# Reading a designed binder against an M24 peptidase domain, one mutation at a time

The target is a bacterial Peptidase M24 domain-containing protein, and the sequence shown may be one domain of it.

Target sequence: MFGKASDKQRRVWDIVRKAQKAALKAARPGATCESVDRAARKVVEDAGFGPGYKFFAHRLGHGIGMEGHEYPYLVKGNTLVLEPGMTFSNEPGIYIYGEFGVRIEDCMVVTEKGARHLGGLEAESIDRPIGAD

Starting binder sequence: SLLRYRFHIELILERRGRERVVGEKDLEKESPDDALVEVETTFKVKPGLYLARARGRDERGREAEFLHMTFAPPGSSSPEPDVDLDLPFFFPR

The two are predicted to dock like this:
Amino acid sequence: MFGKASDKQRRVWDIVRKAQKAALKAARPGATCESVDRAARKVVEDAGFGPGYKFFAHRLGHGIGMEGHEYPYLVKGNTLVLEPGMTFSNEPGIYIYGEFGVRIEDCMVVTEKGARHLGGLEAESIDRPIGAD
Amino acid sequence: SLLRYRFHIELILERRGRERVVGEKDLEKESPDDALVEVETTFKVKPGLYLARARGRDERGREAEFLHMTFAPPGSSSPEPDVDLDLPFFFPR
């Protein structure tokens, strides 16, 4: 658990993490960019942080290229179809007016059968350490 | 009219269930009296998993907090790649 988070911050963190995992599961060849956003957003809405953009107040992610943030976006209305080798940020968040926000970000790559995260959340398993400290 | 906002940002390395503050910044910004105030900042750190814990306060004492976990990837020629943070703060109205 990160620092001295409140019980509410911890619960919201767990919801955002679940949304991130749902997006990862939805990302695969043949899926549309908007469907990946919808998968994460549905988790947030089902947890009581909806509708739509009320608490999850931005698109799920964006394309990653030579210049950082690049098109295409994982966002409602983008019907671009995912193909193996495409990379995106996967960064759902929940923002509570006057209290706090939580966002968990990783990068993912579309594989031949699905997608995988490139960052530390996957590497936190005991079988895949991050960094050689 | 513009208000003065102050932000305190801690960057915390998350590793094997342990947390260590590896960066800290205090920032000020003038921005309209609006519920949403965005702050951008950059840390140079080793690749790894980081939690940014940020707290903002306007000159009237209203507060907001933001928690952001991100990964600083390997693959840069630099041993300490940039972690770029775009932090939205939703202040009470």

Every structure and every verdict on binding here comes from computation; nothing was measured in the laboratory.

## The central strand and its surroundings

The first variant carries a single mutation, H68F, in the binder's fifth strand. It is less likely to bind than the starting design, by the model, so the starting design remains the baseline. His68 hydrogen-bonds to the target's Arg103 and Glu105 and packs against both. Phe68 keeps only the packing on Arg103. A likely reason is that phenylalanine's side chain cannot hydrogen-bond to these two charged residues.

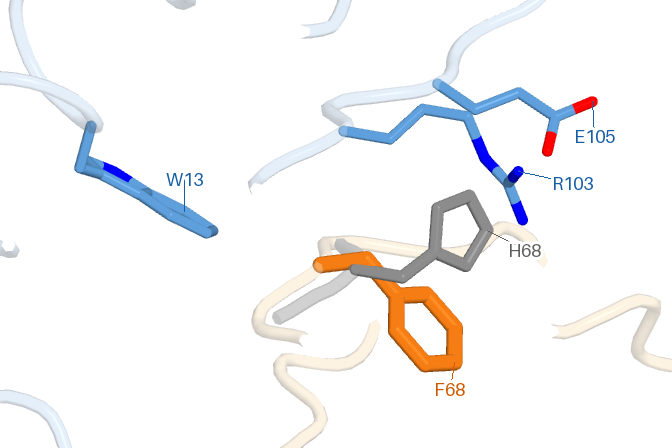
Close-up of H68F, with the old side chain in gray, the new one in orange, and target residues Trp13, Arg103 and Glu105 in blue. The close-ups each come from a single predicted structure, whose polar contacts are dashed; a bond that most other predictions lack is treated as absent in the text.

The second variant combines E19H in a loop, A64E in strand 5 and L87I in strand 6. The predicted effect is negative, and the baseline stays put. In the baseline, the Glu19 side chain hydrogen-bonds to the backbone of the target's Phe2; His19 makes no steady contact. Glu64 does gain a side-chain hydrogen bond to the backbone of Gly98, where Ala64 only grazes Glu99. Position 87 lies at the margin near Arg103 either way, and the binder's Ala35 loses its packing on Tyr97. The lost bond at position 19 may contribute, but three mutations arrive together and their effects cannot be separated.

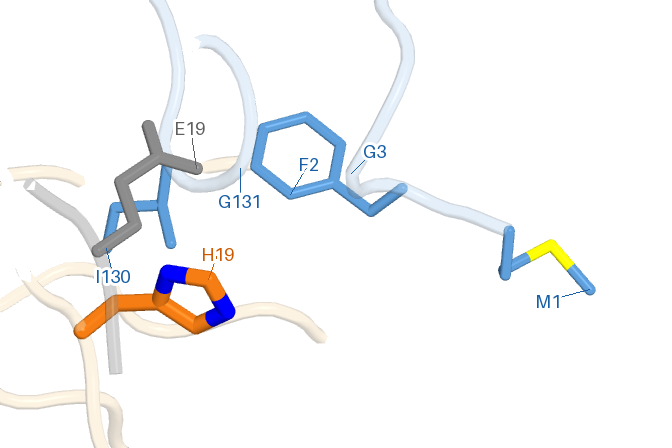
Close-up of E19H, with the target's Met1, Phe2, Gly3, Ile130 and Gly131.

Next come E14Q, L67F and M69E, tested together. This variant is predicted to boost binding, and all three mutations enter the baseline. Position 14 has no steady target contact before or after. At position 67, leucine packs on the target's Phe2, Gln9 and Val102; phenylalanine gives up Phe2 but gains Trp13. At position 69, glutamate keeps methionine's packing on Trp13 and Ile104 and adds a salt bridge with Arg17. Backbone pairing with the target strand is unchanged at both positions. The new attraction between opposite charges at Glu69 and Arg17 plausibly helps, though the test does not show how much each mutation contributes.

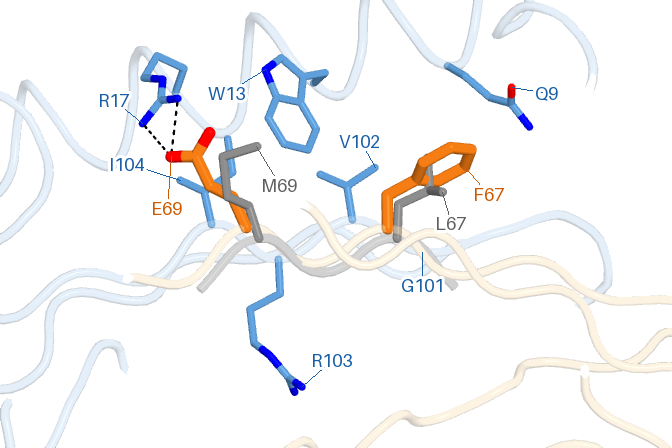
Close-up of M69E and L67F, with the target's Gln9, Trp13, Arg17, Gly101, Val102, Arg103 and Ile104.

## Loops and strand ends

R15H, A54V and P92S form the next variant. By the model it is less likely to bind, and none of the three is kept. Position 15 touches nothing steadily in either form, and Val54 loses Ala54's marginal contact with Phe2. In the loop after strand 6, Pro92 packs on the target's Gly98, while Ser92 merely brushes it. Thr70 gains a hydrogen bond to Glu105, which does not rescue the prediction. Serine's smaller, more polar side chain may pack less well here, but the combination leaves that unproven.

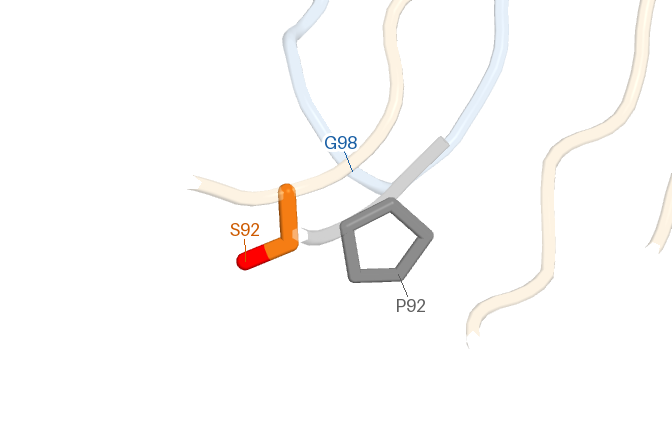
Close-up of P92S, with the target's Gly98.

R16D, E65T and F71A are then tried together. Binding is predicted to diminish, and the baseline is unchanged. Arg16 has a marginal contact with the target's Glu124, which Asp16 loses. Glu65 hydrogen-bonds to Gln9 and pairs through its backbone with Glu99 and Gly101; Thr65 retains only the pairing with Gly101. Phe71 packs on Leu118 and Gly119, whereas Ala71 barely reaches Glu105 and Gly119. Weaker backbone pairing at position 65 is one plausible cost, but the set cannot assign blame.

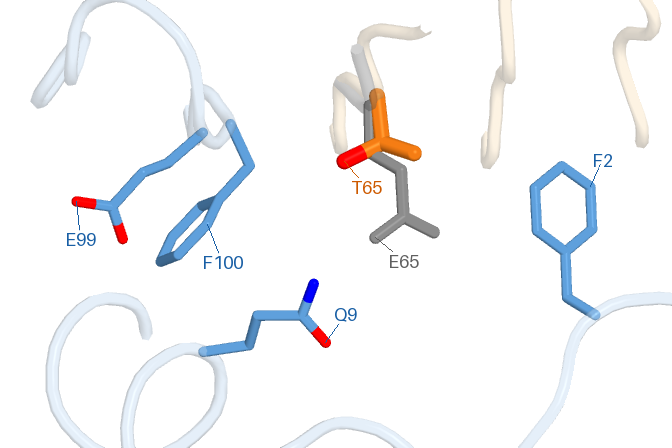
Close-up of E65T, with the target's Phe2, Gln9, Glu99 and Phe100.

## Positions 67 and 69 in the central strand

F67E now changes one residue on its own. The predicted effect is strongly negative, and Phe67 stays. In the baseline, Phe67 packs on the target's Gln9, Trp13 and Val102 while its backbone pairs with Gly101 and Arg103. With glutamate there, the model can no longer place the binder on the target with any confidence, so there are no new contacts to interpret. A charged side chain is probably a poor match for a spot lined by Trp13 and Val102.

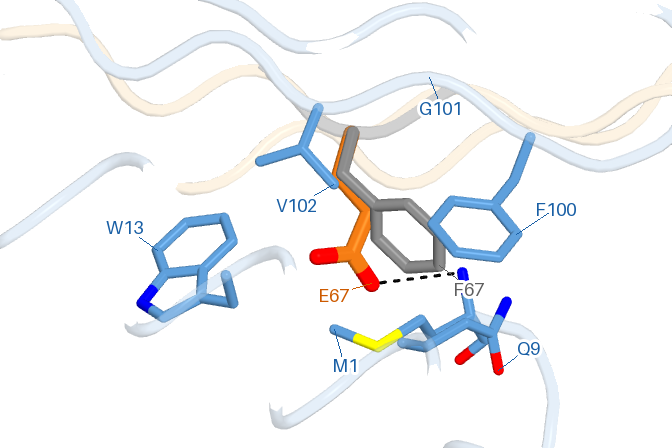
Close-up of F67E, with the target's Met1, Gln9, Trp13, Phe100, Gly101 and Val102.

E69P is also tested alone. By the model, this variant is far less likely to bind, and Glu69 remains in the baseline. Pro69 still packs on the target's Trp13 and Ile104, but the salt bridge with Arg17 disappears, as does the backbone pairing with Arg103; only the pairing with Glu105 survives. Elsewhere, Arg55 gains a side-chain hydrogen bond to the backbone of Met1, and Glu65 and Phe67 both pack on Phe100, while Phe71 loses Leu118. The likely problem is that proline carries no charge and is poorly suited to a paired strand.

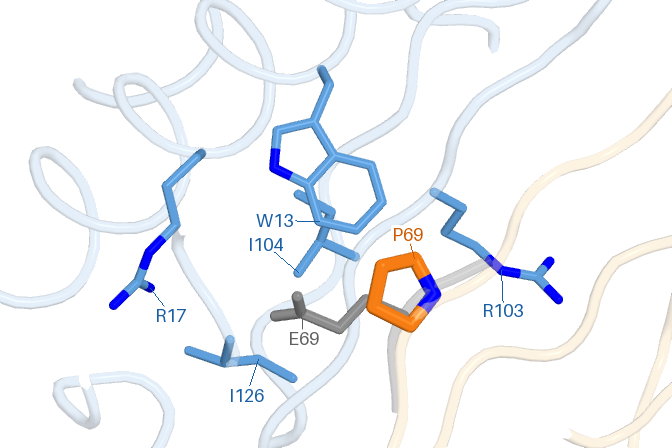
Close-up of E69P, with the target's Trp13, Arg17, Arg103, Ile104 and Ile126.

## The neighbouring strands

The next variant joins E24M, A54V and D86F. Binding is predicted to diminish greatly, so the baseline holds. Yet the contacts hardly change. Position 24 has no steady contact in either form, Val54 loses a marginal touch on Phe2, and residue 86 keeps its backbone hydrogen bond to the target's Arg103 whether it is aspartate or phenylalanine. Ile12 even gains packing on Met1. These contacts do not explain so large a drop. Removing aspartate's negative charge near Arg103 is one possibility, but nothing here isolates it.

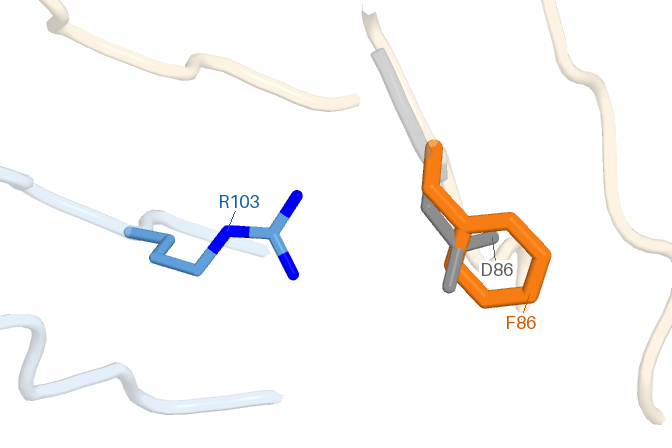
Close-up of D86F, with the target's Arg103.

G48P, in strand 4, is a lone mutation. The model sees essentially no change in the likelihood of binding, and the mutation is not adopted. Gly48 has no steady target contact; Pro48 packs on Leu121. The Gln14 side chain also gains hydrogen bonds to the backbones of Glu124 and Ser125, and Arg16 gains a backbone hydrogen bond to Glu124, while Phe71 loses its packing on Leu118. More contacts, then, do not automatically mean a better prediction.

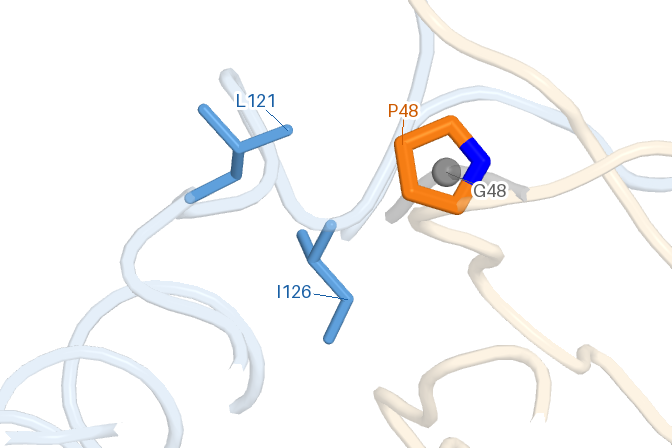
Close-up of G48P, with the target's Leu121 and Ile126.

E10Y, E24R and F90S come as a set. The predicted effect is close to neutral, and the baseline again stands. Tyr10 packs on the target's Met1 as well as Phe2, which Glu10 already contacts. Position 24 remains without contact. Phe90 packs on Tyr95 and Tyr97; Ser90 loses Tyr95 but keeps Tyr97 and the backbone pairing with Gly98, and its side chain adds a hydrogen bond to Gly98's backbone. Gains and losses may offset one another, since serine swaps aromatic surface for polarity.

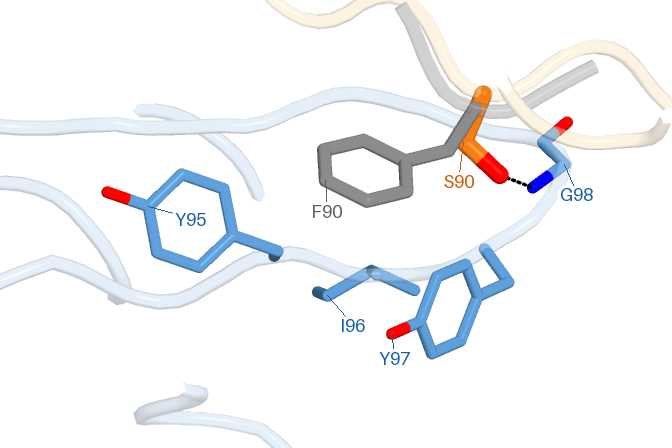
Close-up of F90S, with the target's Tyr95, Ile96, Tyr97 and Gly98.

## Position 65 and its neighbours

E65D shortens one side chain in strand 5. This variant is more likely to bind, by the model, and Asp65 joins the baseline. The hydrogen bond from Glu65 to the target's Gln9 is lost, but backbone pairing with Glu99 and Gly101 persists, and Asp65 packs on Phe100. Nearby, Phe67 also gains packing on Phe100, Thr70 gains a hydrogen bond to Glu105, and Phe71 gains contact with Asp106. Because the mutation stands alone, the predicted gain belongs to it; perhaps the shorter side chain, still negatively charged, simply fits better.

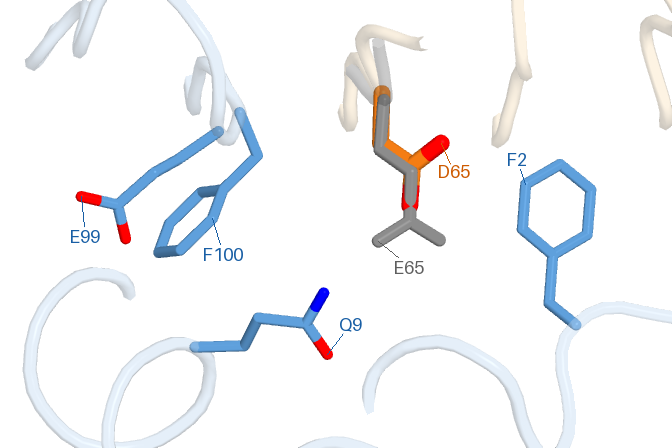
Close-up of E65D, with the target's Phe2, Gln9, Glu99 and Phe100.

D65V, F66L and D86F are combined next. The predicted effect is negative, and Asp65, Phe66 and Asp86 all stay. Val65 packs on the target's Phe2 and Phe100 but loses the backbone pairing with Glu99. Leu66 keeps Tyr95 and Gly101 but loses Arg103. Phe86 preserves the backbone hydrogen bond to Arg103. Pro88 gains Tyr95 and Phe90 gains Ala57, whereas Leu49 loses Leu121, Phe67 loses Phe100, and His68 loses its side-chain hydrogen bond to Arg103's backbone. Leucine's lack of an aromatic ring to set against positively charged Arg103 may matter, though the mutations are not separated.

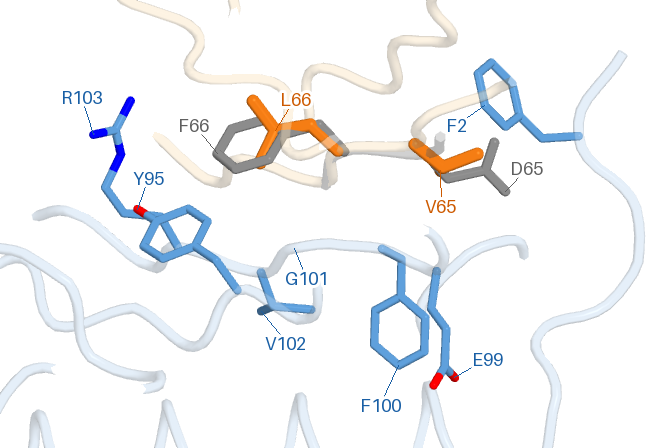
Close-up of D65V and F66L, with the target's Phe2, Tyr95, Glu99, Phe100, Gly101, Val102 and Arg103.

Another variant carries F67E, H68G and F91L. It is far less likely to bind, by the model, and the baseline does not move. The binder's predicted position on the target shifts. Phe67 packs on Gln9, Phe100, Val102 and Ile130; Glu67 packs only on Trp13, though its backbone pairing survives. Gly68 loses every hydrogen bond His68 makes to Arg103 and Glu105, an expected result of having no side chain to offer. Position 91 is marginal throughout. His8 gains Phe2 and Pro88 gains Tyr95, but Leu49 loses Leu121, Asp65 loses Phe100, and Phe90 loses its backbone pairing with Gly98.

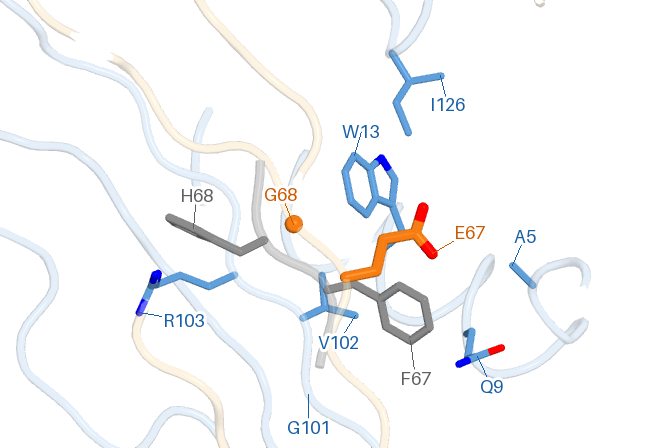
Close-up of F67E and H68G, with the target's Ala5, Gln9, Trp13, Gly101, Val102, Arg103 and Ile126.

D65H, F67L and E69V then change three alternating positions. Binding is predicted to diminish sharply, and all three baseline residues are retained. His65 loses the backbone pairing with Glu99 and the packing on Phe100. Leu67 keeps its backbone pairing but packs only on Val102. Val69 still packs on Trp13 and Ile104 and keeps its pairing, but the salt bridge is gone, presumably because valine has no charge to offer Arg17. His8 gains Phe2, while His68 loses its bond to Arg103's backbone and Phe71 loses Asp106. The individual shares of the drop remain unknown.

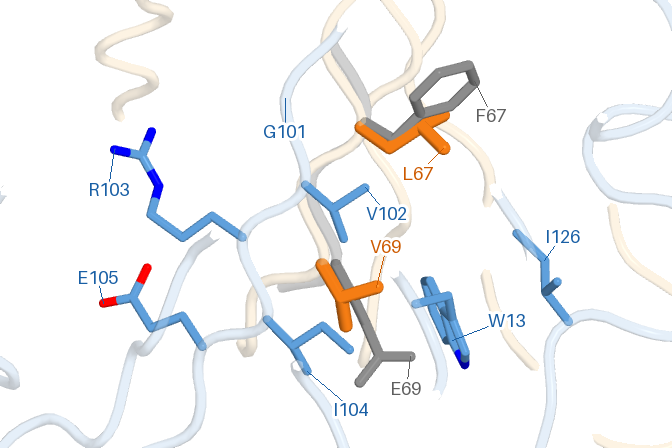
Close-up of E69V and F67L, with the target's Trp13, Gly101, Val102, Arg103, Ile104, Glu105 and Ile126.

## The end of strand 5 and the adjoining strands

F71G strips away a whole aromatic side chain. The model predicts about the same likelihood of binding, and the baseline keeps Phe71. That residue packs on the target's Asp106, Cys107, Leu118 and Gly119; Gly71 only grazes Glu105. The packing here apparently contributes little to the prediction, large as the ring is.

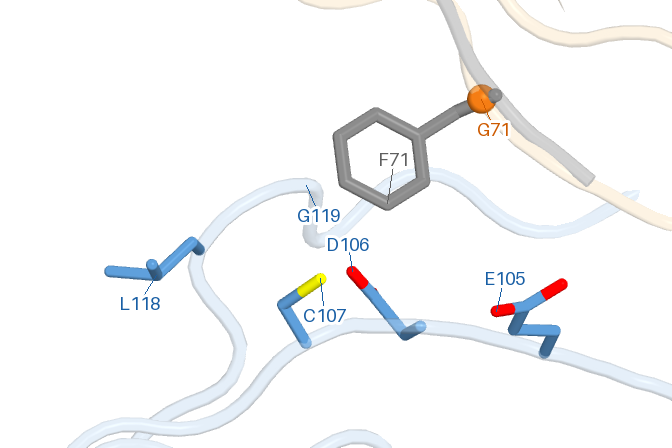
Close-up of F71G, with the target's Glu105, Asp106, Cys107, Leu118 and Gly119.

R53Y, A54S and E63K make up another variant. It is predicted to bind less well, and none of its mutations is carried forward. Tyr53 keeps Arg53's packing on Phe2 and adds Gly3. Ser54 loses a marginal contact with Phe2, and Lys63 stays marginal, near Gly98 and Glu99. Asp65 loses its packing on Phe100. These modest changes do not clearly explain the result.

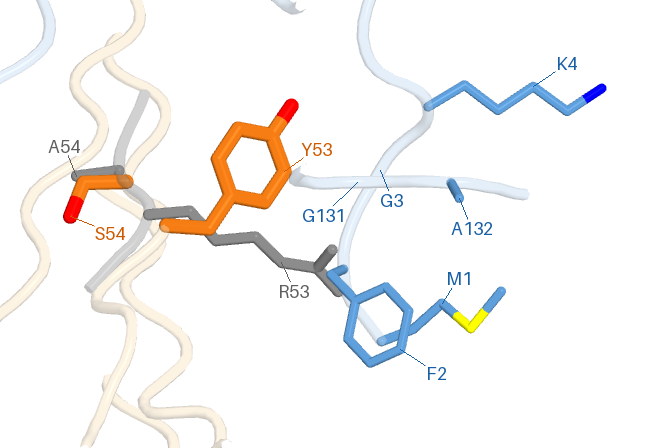
Close-up of R53Y and A54S, with the target's Met1, Phe2, Gly3, Lys4, Gly131 and Ala132.

E10L, E69D and F71H are grouped next. The predicted effect is strongly negative, leaving the baseline as it is. Leu10 still packs on Phe2. Asp69 keeps the backbone pairing and the packing on Ile104, and hydrogen-bonds to Trp13, but loses the salt bridge with Arg17. Its charge is the same as glutamate's, so the shorter side chain may be what costs the bridge. His71 packs only on Gly119. Leu51 also loses Trp13, and His68 its bond to Arg103's backbone, so the drop cannot be pinned on position 69 alone.

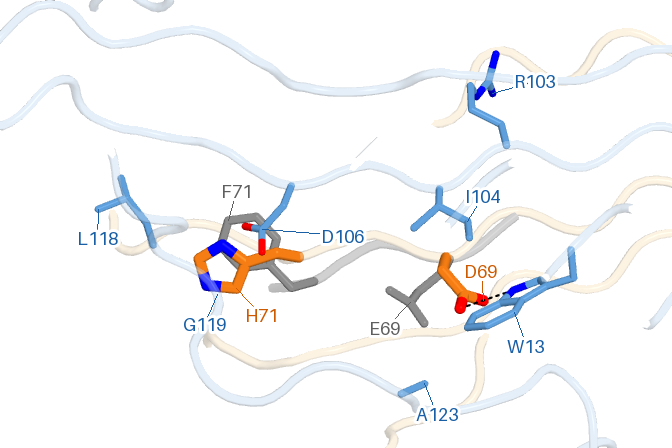
Close-up of E69D and F71H, with the target's Trp13, Arg103, Ile104, Asp106, Leu118, Gly119 and Ala123.

## Strand 4 and the central strand together

E19R, L49E and D65E are tested as one variant. By the model it is less likely to bind, and the baseline is kept. Position 19 has only marginal contacts before and after. Leu49 packs on Leu121; Glu49 instead packs on Gly120 and hydrogen-bonds to its backbone, perhaps a poor trade of nonpolar contact for charge. Glu65 recovers the hydrogen bond to Gln9 and keeps its backbone pairing, but loses Phe100, as does Phe67. Arg53 gains a side-chain hydrogen bond to Gly3's backbone. The result agrees with the earlier preference for Asp65 without proving it again.

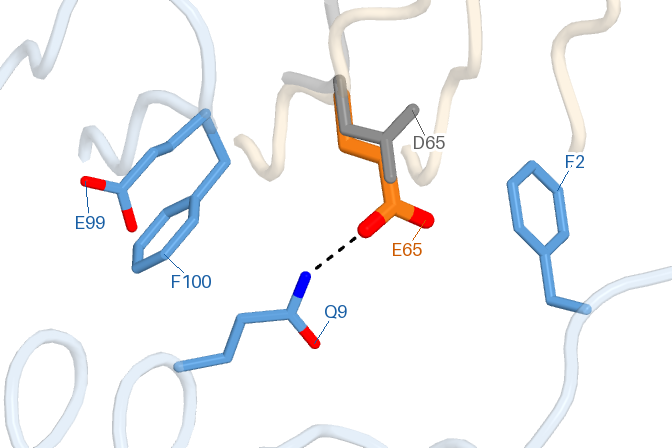
Close-up of D65E, with the target's Phe2, Gln9, Glu99 and Phe100.

F67M tests position 67 alone. It is predicted to diminish binding, and Phe67 stays. Met67 keeps the backbone pairing and packs on Gln9, Trp13 and Phe100, but loses Val102 and Ile130. His8 gains Phe2 and Asp65 gains a hydrogen bond to Gln9, while Asp65 loses Phe100 and Phe71 loses Asp106. Methionine is nonpolar too, so the missing aromatic ring is a reasonable suspect.

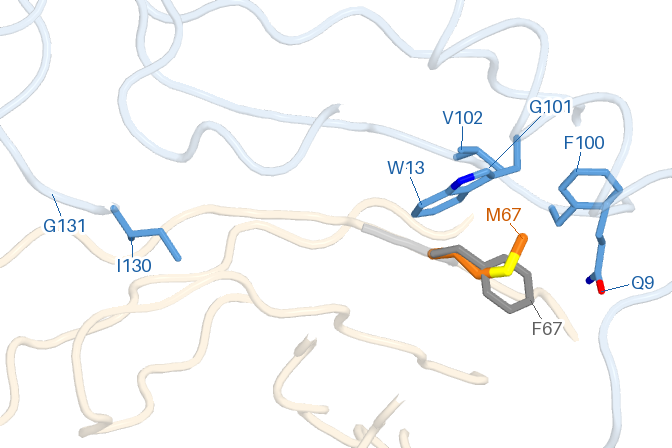
Close-up of F67M, with the target's Gln9, Trp13, Phe100, Gly101, Val102, Ile130 and Gly131.

## The complete interface

The overall best is the baseline carrying E14Q, L67F, M69E and E65D. It is predicted to be far more likely to bind than the starting design, and its modelled interface is confident.

Best design sequence: SLLRYRFHIELILQRRGRERVVGEKDLEKESPDDALVEVETTFKVKPGLYLARARGRDERGREADFFHETFAPPGSSSPEPDVDLDLPFFFPR

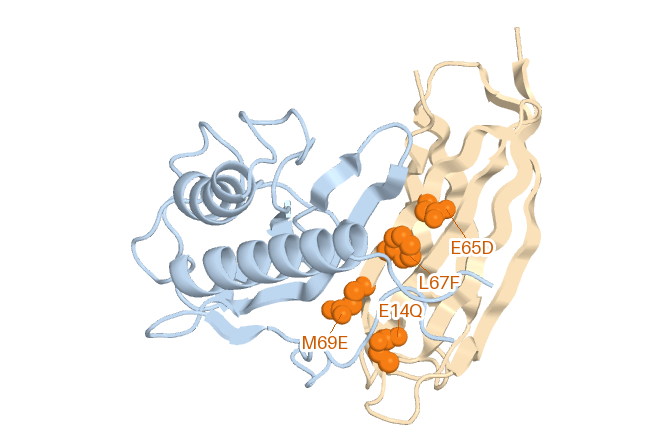
The whole final complex, with the target in pale blue, the binder in pale orange, and the side chains that differ from the start as orange spheres.

## What this target wants from a binder

The predictions favor a binder whose fifth strand pairs with the target strand running from Glu99 to Glu105, while its side chains also reach the helix residues Gln9, Trp13 and Arg17.

Position 67 wants a large aromatic side chain: methionine and glutamate each lower the prediction on their own, glutamate far more. Position 69 wants glutamate, which can pack on Trp13 and Ile104 while pairing with Arg17. Proline there is strongly disfavored; valine and aspartate also lose the salt bridge, but were seen only in combinations. Position 68 wants histidine's hydrogen bonds to Arg103 and Glu105, which phenylalanine cannot replace. Position 65 favors aspartate over glutamate, while threonine, valine and histidine appear only in losing sets.

Other positions call for caution. Leu49, Phe66, Asp86 and Pro92 are sensible to keep, though their replacements were never tested alone. Phe71 looks dispensable, since glycine changes little. Proline at 48 is tolerated, as is serine at 90 alongside two other mutations.

Above all, the predictions advise against putting a charge at position 67, breaking the pairing of strand 5, or giving up the partner of Arg17. They also warn against counting contacts as if each were worth the same.